# Mutating a minibinder against ribosomal protein bL17

The target was the large ribosomal subunit protein bL17 from unclassified Elusimicrobiota.

Target sequence: MKNVKNRKIGRETQHRFSTLRSLSTALIENESIKTTLPKAKELVKYASKIITKAKKGGLANRRLVLRDIKSSLAISKLFGPLSERFKDRPGGYTRIYKLGRRVSDGSEMAIVKLVE

Starting binder sequence: DENEEFKQFLLNTFKIWLDLFELFGDEIKSDLALELEDRQKELQERLKSEEPDEETLLEIYNEMNKINQQFIELVDEADEEEEEEEEQ

Predicted complex (target, then binder):
């Protein structure tokens, strides 16, 4: 039986976003993060949206970024050096590098990096 | 040289965060938000006026981040209140 019965759909959605928010925060802070390939694919989409909003600026876009990213360092980088680095790039701020399967459980692993 | 780069990063970061305080301050209308903004301005002035060494730069950086984390919580609280009003 699936474990969905013990959690509200809203709570499961918040947990999934909390994981993506944590991964995105780490990616922005460290510009590189190791995770499973499925999470890496989700992270790329999620982080791309956040970086695009940060570049656009203004009240609405900055508000949306602050709802998703809760780290002072990550926010500082998003609105400062990353916005400048990516100002002329319309998208594609990340790359996925596949690492093969982890020995412990066979999960496909990947590194996600911010592009130069 | 590394201290100068770090100082410039902090100066730019203060500008970013003070803009955020101004942008959201009108919506939050909280005495705490005003206090946090004032404390942030005091740190910014300390950075500009003291010619800080590495230890002082790190102290300013850490205090700035503490203030910023408190501000993030105020923004979150304001967003939660807005959502509750719409649902009712």
């Amino acid at each position: 039986m699936k474990n969905v019965k013990n959690r509200k759909i809203g709570r499961e959605t918040q947990h999934r976003f909390s994981t993506l928010r944590s991964l995105s925060t780490a990616l922005i802070e460290n510009e590189s993060i190791k995770t499973t390939l499925p999470k890496a694919k989700e992270l790329v989409k999620y982080a791309s949206k956040i970086i695009t909003k940060a570049k656009k600026g203004g009240l609405a876009n900055r508000r949306l970024v602050l709802r998703d990213i809760k780290s002072s360092l990550a926010i500082s980088k998003l609105f400062g050096p990353l916005s400048e680095r990516f100002k002329d790039r319309p998208g594609g701020y990340t790359r996925i590098y596949k690492l093969g399967r982890r020995v412990s459980d066979g999960s496909e692993m990947a590194i996600v990096k911010l592009v130069e | 040289d590394e201290n100068e780069e770090f100082k410039q990063f902090l100066l730019n970061t203060f500008k970013i965060w003070l803009d955020l305080f101004e942008l959201f301050g009108d919506e939050i209308k909280s005495d705490l938000a005003l206090e946090l903004e004032d404390r942030q301005k005091e740190l910014q002035e300390r950075l500009k006026s003291e010619e800080p060494d590495e230890e002082t730069l790190l102290e300013i950086y850490n205090e700035m981040n503490k203030i910023n984390q408190q501000f993030i919580e105020l923004v979150d609280e304001a967003d939660e209140e807005e959502e509750e009003e719409e649902e009712q």

All structures and effects on binding below are a prediction model's estimates, and none was measured.

1. The first candidate made T13→S and F24→I in helix 1 of the starting binder, the initial reference. T13 had grazed target S76, and F24 had rested against target L59, R63 and L66. The variant was predicted to be a stronger binder and became the reference. S13 still grazed S76, I24 retained only R63, and binder F9 gained target L73. A smaller hydrophobic residue at 24 may have let the helix settle better, though neither mutation was tested alone.

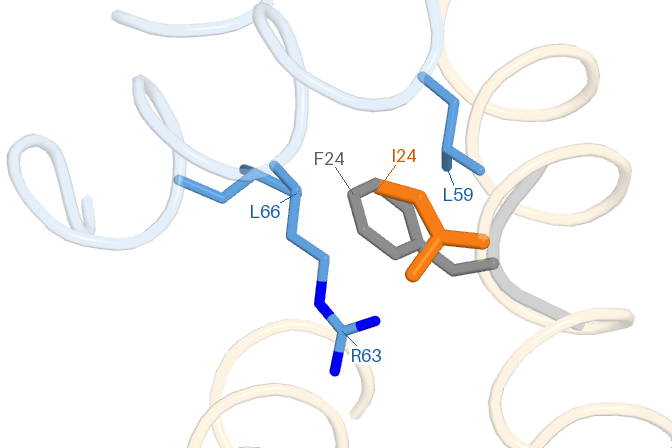
F24→I near target L59, R63 and L66, with the old side chain gray (overlaid on the new pose), the new one orange and target residues blue. Each close-up shows one of several predicted models, with close polar atoms joined by dashes; the description keeps to bonds found in a majority of the models.

2. N68→R and Q69→W altered helix 3. N68 had hydrogen-bonded to target S72, and Q69 to the backbone of target K70 and S72. Swapping them in weakened predicted binding, and the reference stayed. R68 kept a hydrogen bond to S72 but no longer nestled against it, while W69 made no lasting contact. Losing the glutamine's backbone bonds was a plausible cause.

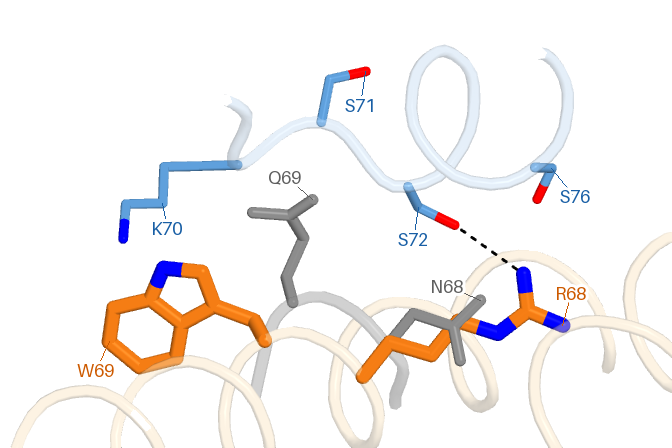
N68→R and Q69→W beside target K70, S71, S72 and S76.

3. This candidate combined I16→S, L23→I and L58→N. I16 had lain against target S76 and F79, L23 had brushed target L59 and R62, and binder L58 had no regular contact. The variant was expected to bind less tightly and was dropped. I23 pressed closer to L59 and R62, but S16 only skimmed its neighbors. Removing hydrophobic cover from target F79 may have outweighed the gain.

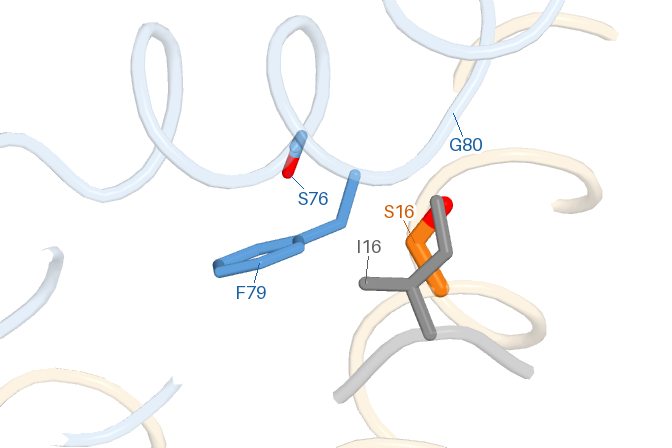
I16→S near target S76, F79 and G80.

4. I72→F and E86→A fell in helix 3, where I72 had touched target K70 and E86 had no stable contact. The variant was a stronger binder in the prediction and became the reference. F72 spread across target L66, K70, S71, S72 and I75, while A86 remained uninvolved and binder Q69 lost its bond to the S72 backbone. The ring's broader reach may have helped, but its effect was not isolated.

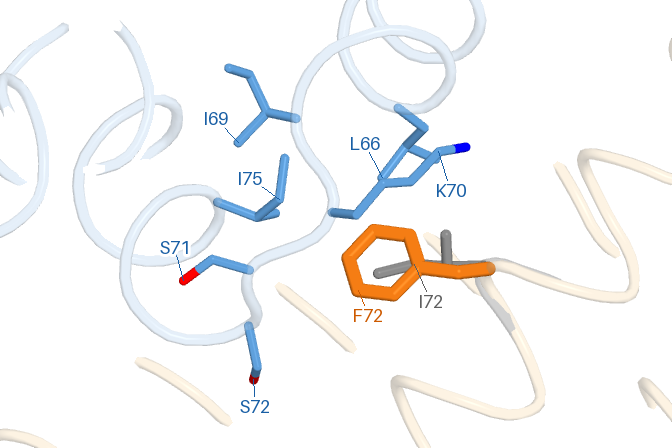
I72→F, overlaid on the new pose, among target L66, I69, K70, S71, S72 and I75.

5. I24→N, N65→L and D76→E came together. I24 now lay against target L59 and R63, N65 hydrogen-bonded to target S72, and D76 formed a salt bridge with target K70. These swaps left a much weaker predicted binder, which was discarded. The model found no reliable placement for it. A polar group beside L59 and the loss of the asparagine's hydrogen bond were both possible causes.

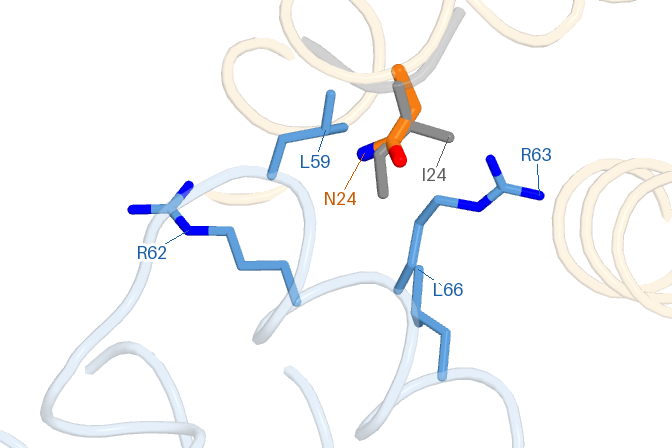
I24→N, overlaid on the earlier pose, near target L59, R62, R63 and L66.

6. F9→M and W17→Y replaced two aromatics in helix 1. F9 had touched target L73, and W17 had covered target S72 and I75 while hydrogen-bonding to target S76. The variant was expected to bind far less tightly and was set aside. M9 lost L73. Y17 kept S72 and I75 but bonded to the S72 backbone instead of S76, and binder F72 lost I75. The original rings probably fitted this surface better.

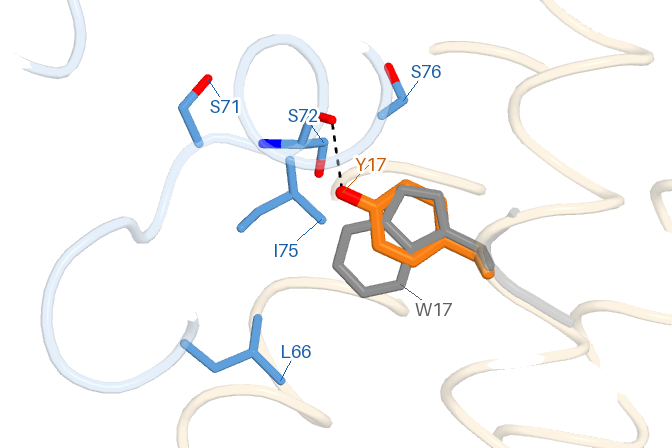
W17→Y near target L66, S71, S72, I75 and S76.

7. The next mutations were I16→L and I24→D. I16 had contacted target S76, F79 and G80, and I24 target L59 and R63. The variant was predicted to be a much weaker binder and was not kept. No dependable pose emerged. Although aspartate can pair with arginine, burying its charge beside L59 was probably costly, and leucine's different branching may also have mattered.

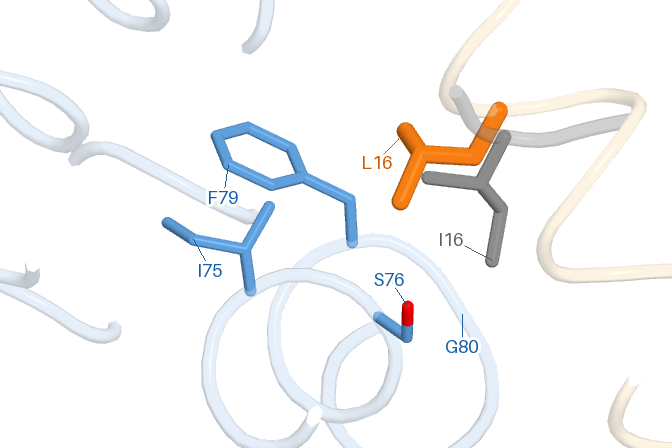
I16→L beside target I75, S76, F79 and G80.

8. L20→Q was paired with V75→W. L20 had sat against target R62 and F79, while V75 had lightly touched target R63 and L66. The exchange sharply weakened predicted binding, so the reference remained. The model could not settle on a bound arrangement. Glutamine may have spoiled the hydrophobic contact with F79, or tryptophan may have been too bulky.

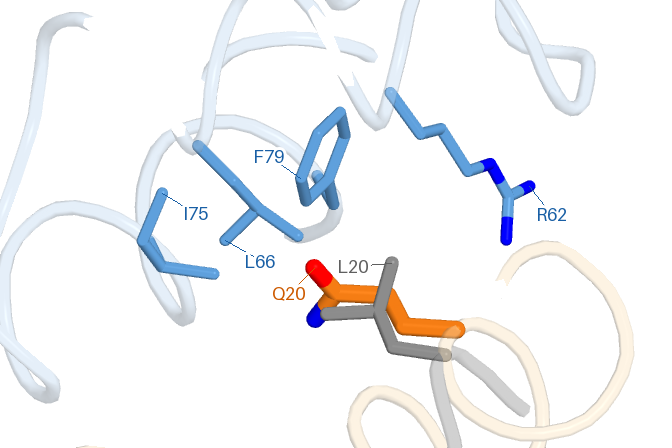
L20→Q, overlaid on the earlier pose, near target R62, L66, I75 and F79.

9. D19→W and E87→I removed two acidic residues. D19 had only grazed target R62, and E87 had no persistent contact. The variant was expected to bind far less tightly and was dropped. W19 lay against R62, and I87 made no lasting contact. The contacts did not explain the decline, although less negative charge might suit this basic target poorly.

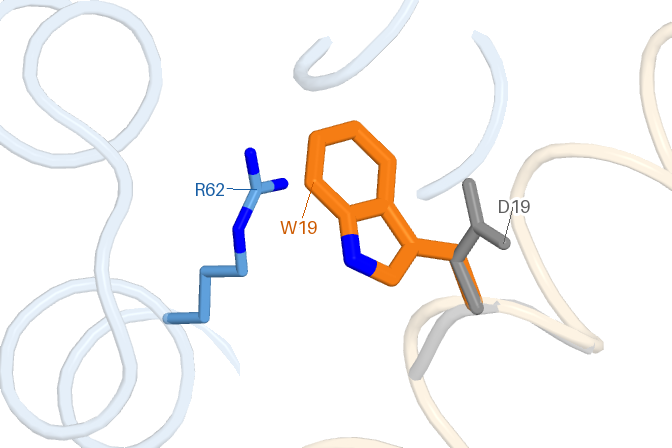
D19→W beside target R62.

10. I16→H and E27→T both lay in helix 1. I16 had touched target S76, F79 and G80, while E27 had touched target L59 and formed a salt bridge with target R63. The variant was a much weaker binder by prediction and was discarded. H16 bonded to the F79 backbone but left S76, and T27 kept L59 without the salt bridge. The new hydrogen bond apparently could not offset the added polarity at 16, the lost charge at 27, or both.

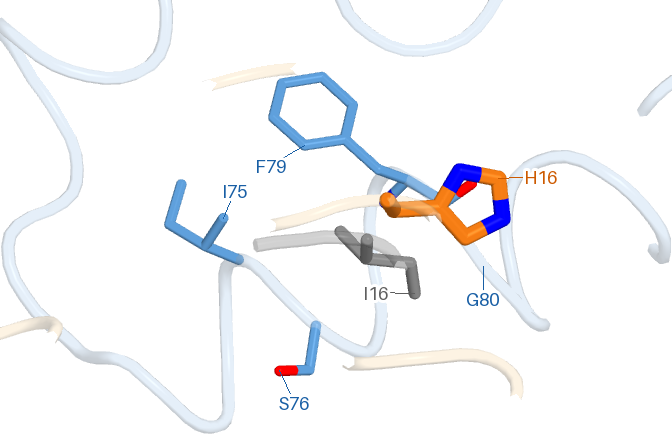
I16→H near target I75, S76, F79 and G80.

11. This candidate carried L23→M, M64→D and A78→V. L23 had rested on target L59, while M64 and A78 had skimmed target S72 and R63, respectively. Introducing them lowered predicted affinity, and the reference stood. M23 added target R62, and the other two contacts stayed faint, so the interface offered no clear explanation. Aspartate and valine favor helices less than the residues they replaced, which may have contributed.

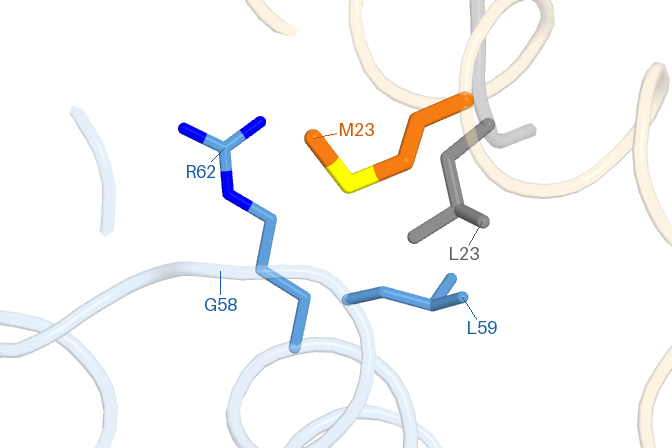
L23→M near target G58, L59 and R62.

12. W17→V, I24→K and N65→Q were tried together. W17 had engaged target S72, I75 and S76, I24 had touched target L59 and R63, and N65 had bonded to S72. The variant was expected to bind far less tightly and was not retained. Its placement was uncertain. Valine could not supply the indole's surface or hydrogen bond, and lysine brought positive charge near R63, so either might have been responsible.

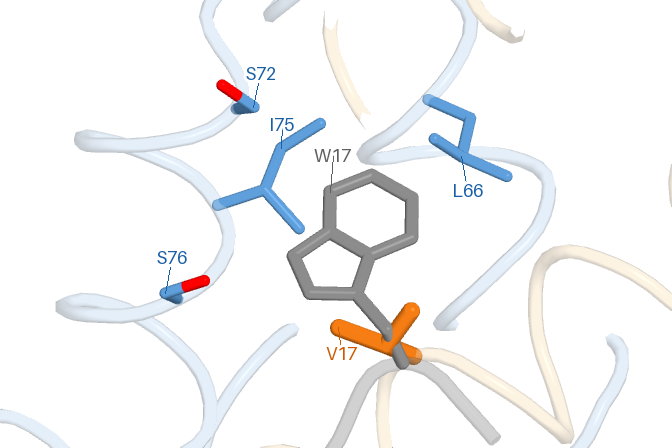
W17→V near target L66, S72, I75 and S76.

13. E27→D accompanied two reversions, F72→I and A86→E. E27 had contacted target L59 and R63, F72 had spanned target L66, K70, S71, S72 and I75, and A86 had no regular partner. Predicted binding was about the same, and the reference was kept. D27 preserved L59 and the R63 salt bridge, while I72 held only K70 and I75. Binder L23 and I24 gained target G58 and R62, respectively, perhaps compensating. Phenylalanine at 72 thus appeared dispensable in this setting.

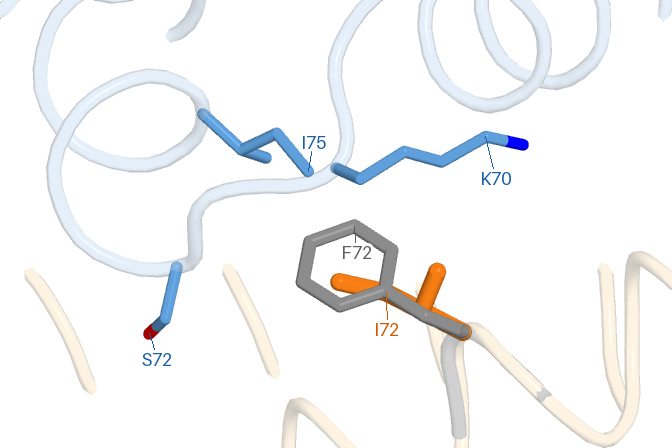
F72→I, overlaid on the new pose, near target K70, S72 and I75.

14. I16→S was combined with E27→Q. I16 had lain against target S76, F79 and G80, and E27 had touched target L59 and paired with target R63. The substitutions left a far weaker predicted binder, which was dropped. No trustworthy pose was found. As in candidate 10, a polar residue at 16 coincided with a neutral one at 27, so their effects could not be separated.

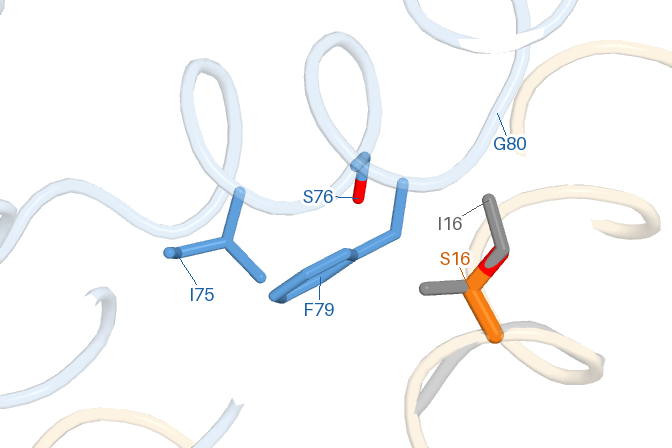
I16→S, overlaid on the earlier pose, near target I75, S76, F79 and G80.

15. This candidate made I16→V, V75→N and D79→L. I16 had touched target S76, F79 and G80, V75 had brushed target R63 and L66, and D79 had formed salt bridges with target R63 and R67. The variant was expected to bind more tightly and became the reference. V16 retained S76 and F79, N75 hydrogen-bonded to both the backbone and side chain of R63, and L79 lay along both arginines. Binder W17 and F71 also gained L66. Together, these contacts apparently outweighed the lost salt bridges, including that of binder E27.

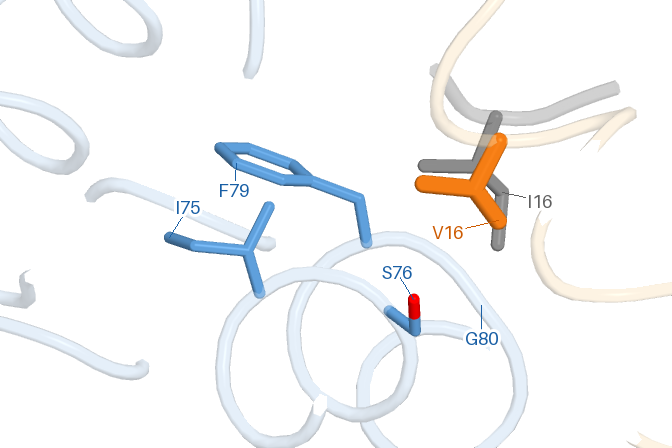
I16→V near target I75, S76, F79 and G80.

16. D19→G and N62→A changed binder residues that had no steady partner on the target. The variant was predicted to bind about as well as the reference, which stayed. Neither new residue made a lasting contact, although binder L23 lost target R62. Since D19 could be removed here, its charge alone was an unlikely explanation for candidate 9.

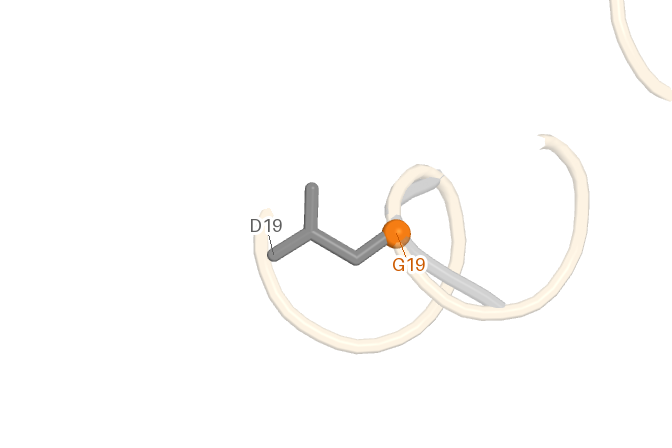
D19→G, with no target residue close enough to be drawn.

17. V16→T, L20→V and L79→Y followed. V16 had touched target S76 and F79, L20 target R62 and F79, and binder L79 target R63 and R67. Swapping them in greatly weakened predicted binding, and the candidate was discarded. T16 and V20 each kept only target F79, while Y79 traded R63 for target L64. Thinner, more polar cover around F79 was a plausible cause, as was the tyrosine's shift away from R63.

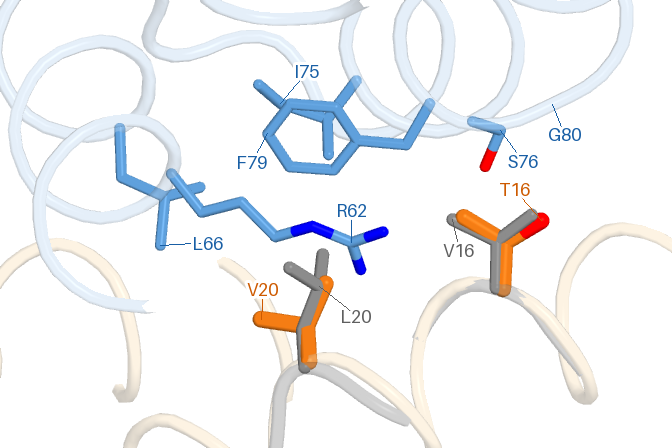
V16→T and L20→V, overlaid on the new pose, near target R62, L66, I75, S76, F79 and G80.

18. L10→I and E87→N replaced binder residues without sustained target contacts. The variant was expected to bind about as well as the reference, which was retained. Both positions remained outside the interface, probably explaining the tolerance, and binder N65 moved snugly against target S72.

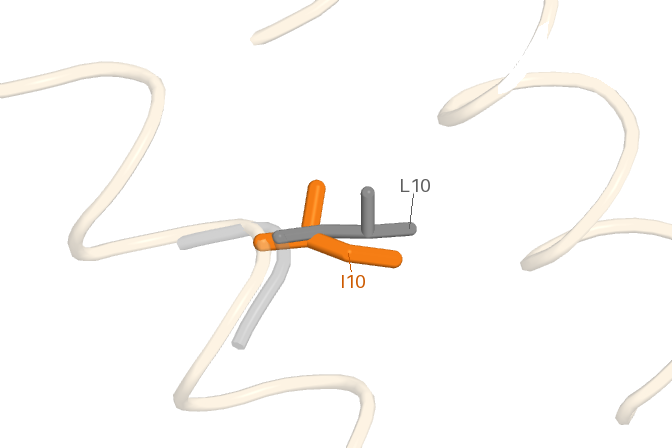
L10→I, with no target residue close enough to be drawn.

The best design was candidate 15, which carried T13→S, I16→V, F24→I, I72→F, V75→N, D79→L and E86→A. It was predicted to bind far more strongly than the starting binder, with a confidently modelled interface.

Final binder sequence: DENEEFKQFLLNSFKVWLDLFELIGDEIKSDLALELEDRQKELQERLKSEEPDEETLLEIYNEMNKINQQFFELNDEALEEEEEEAEQ

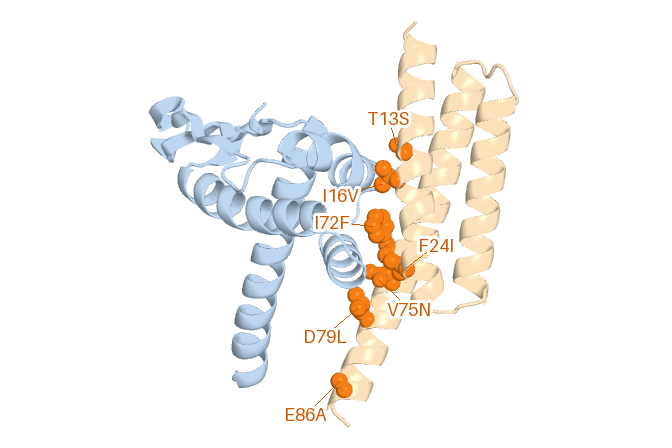
The final complex, with the target pale blue, the binder pale orange and side chains that differ from the start as orange spheres.

The predictions favored a largely hydrophobic face on binder helix 1. It placed valine or isoleucine at 16 and leucine at 20 against target F79, L23 and I24 against target L59, and F9 against target L73. Tryptophan at 17 covered target L66, S72 and I75 and hydrogen-bonded to target S76, as did binder S13.

On helix 3, the favored arrangement was more polar. Binder N65 and N68 hydrogen-bonded to target S72, while Q69 bonded to the backbone of target K70 and D76 paired with its charge. Position 72 accepted phenylalanine or isoleucine beside target K70 and I75. Target R63 and R67 were met by a mixture of hydrogen bonding from binder N75, nonpolar contact from L79, and salt bridges from E82 and E83.

The predictions disfavored candidates with polar or charged residues at binder positions 16, 20 or 24, replacements for W17, or tryptophan at 19, 69 or 75. Because every mutation arrived with others, these patterns were suggestive rather than proven, and they were most consistent at 16 and 24.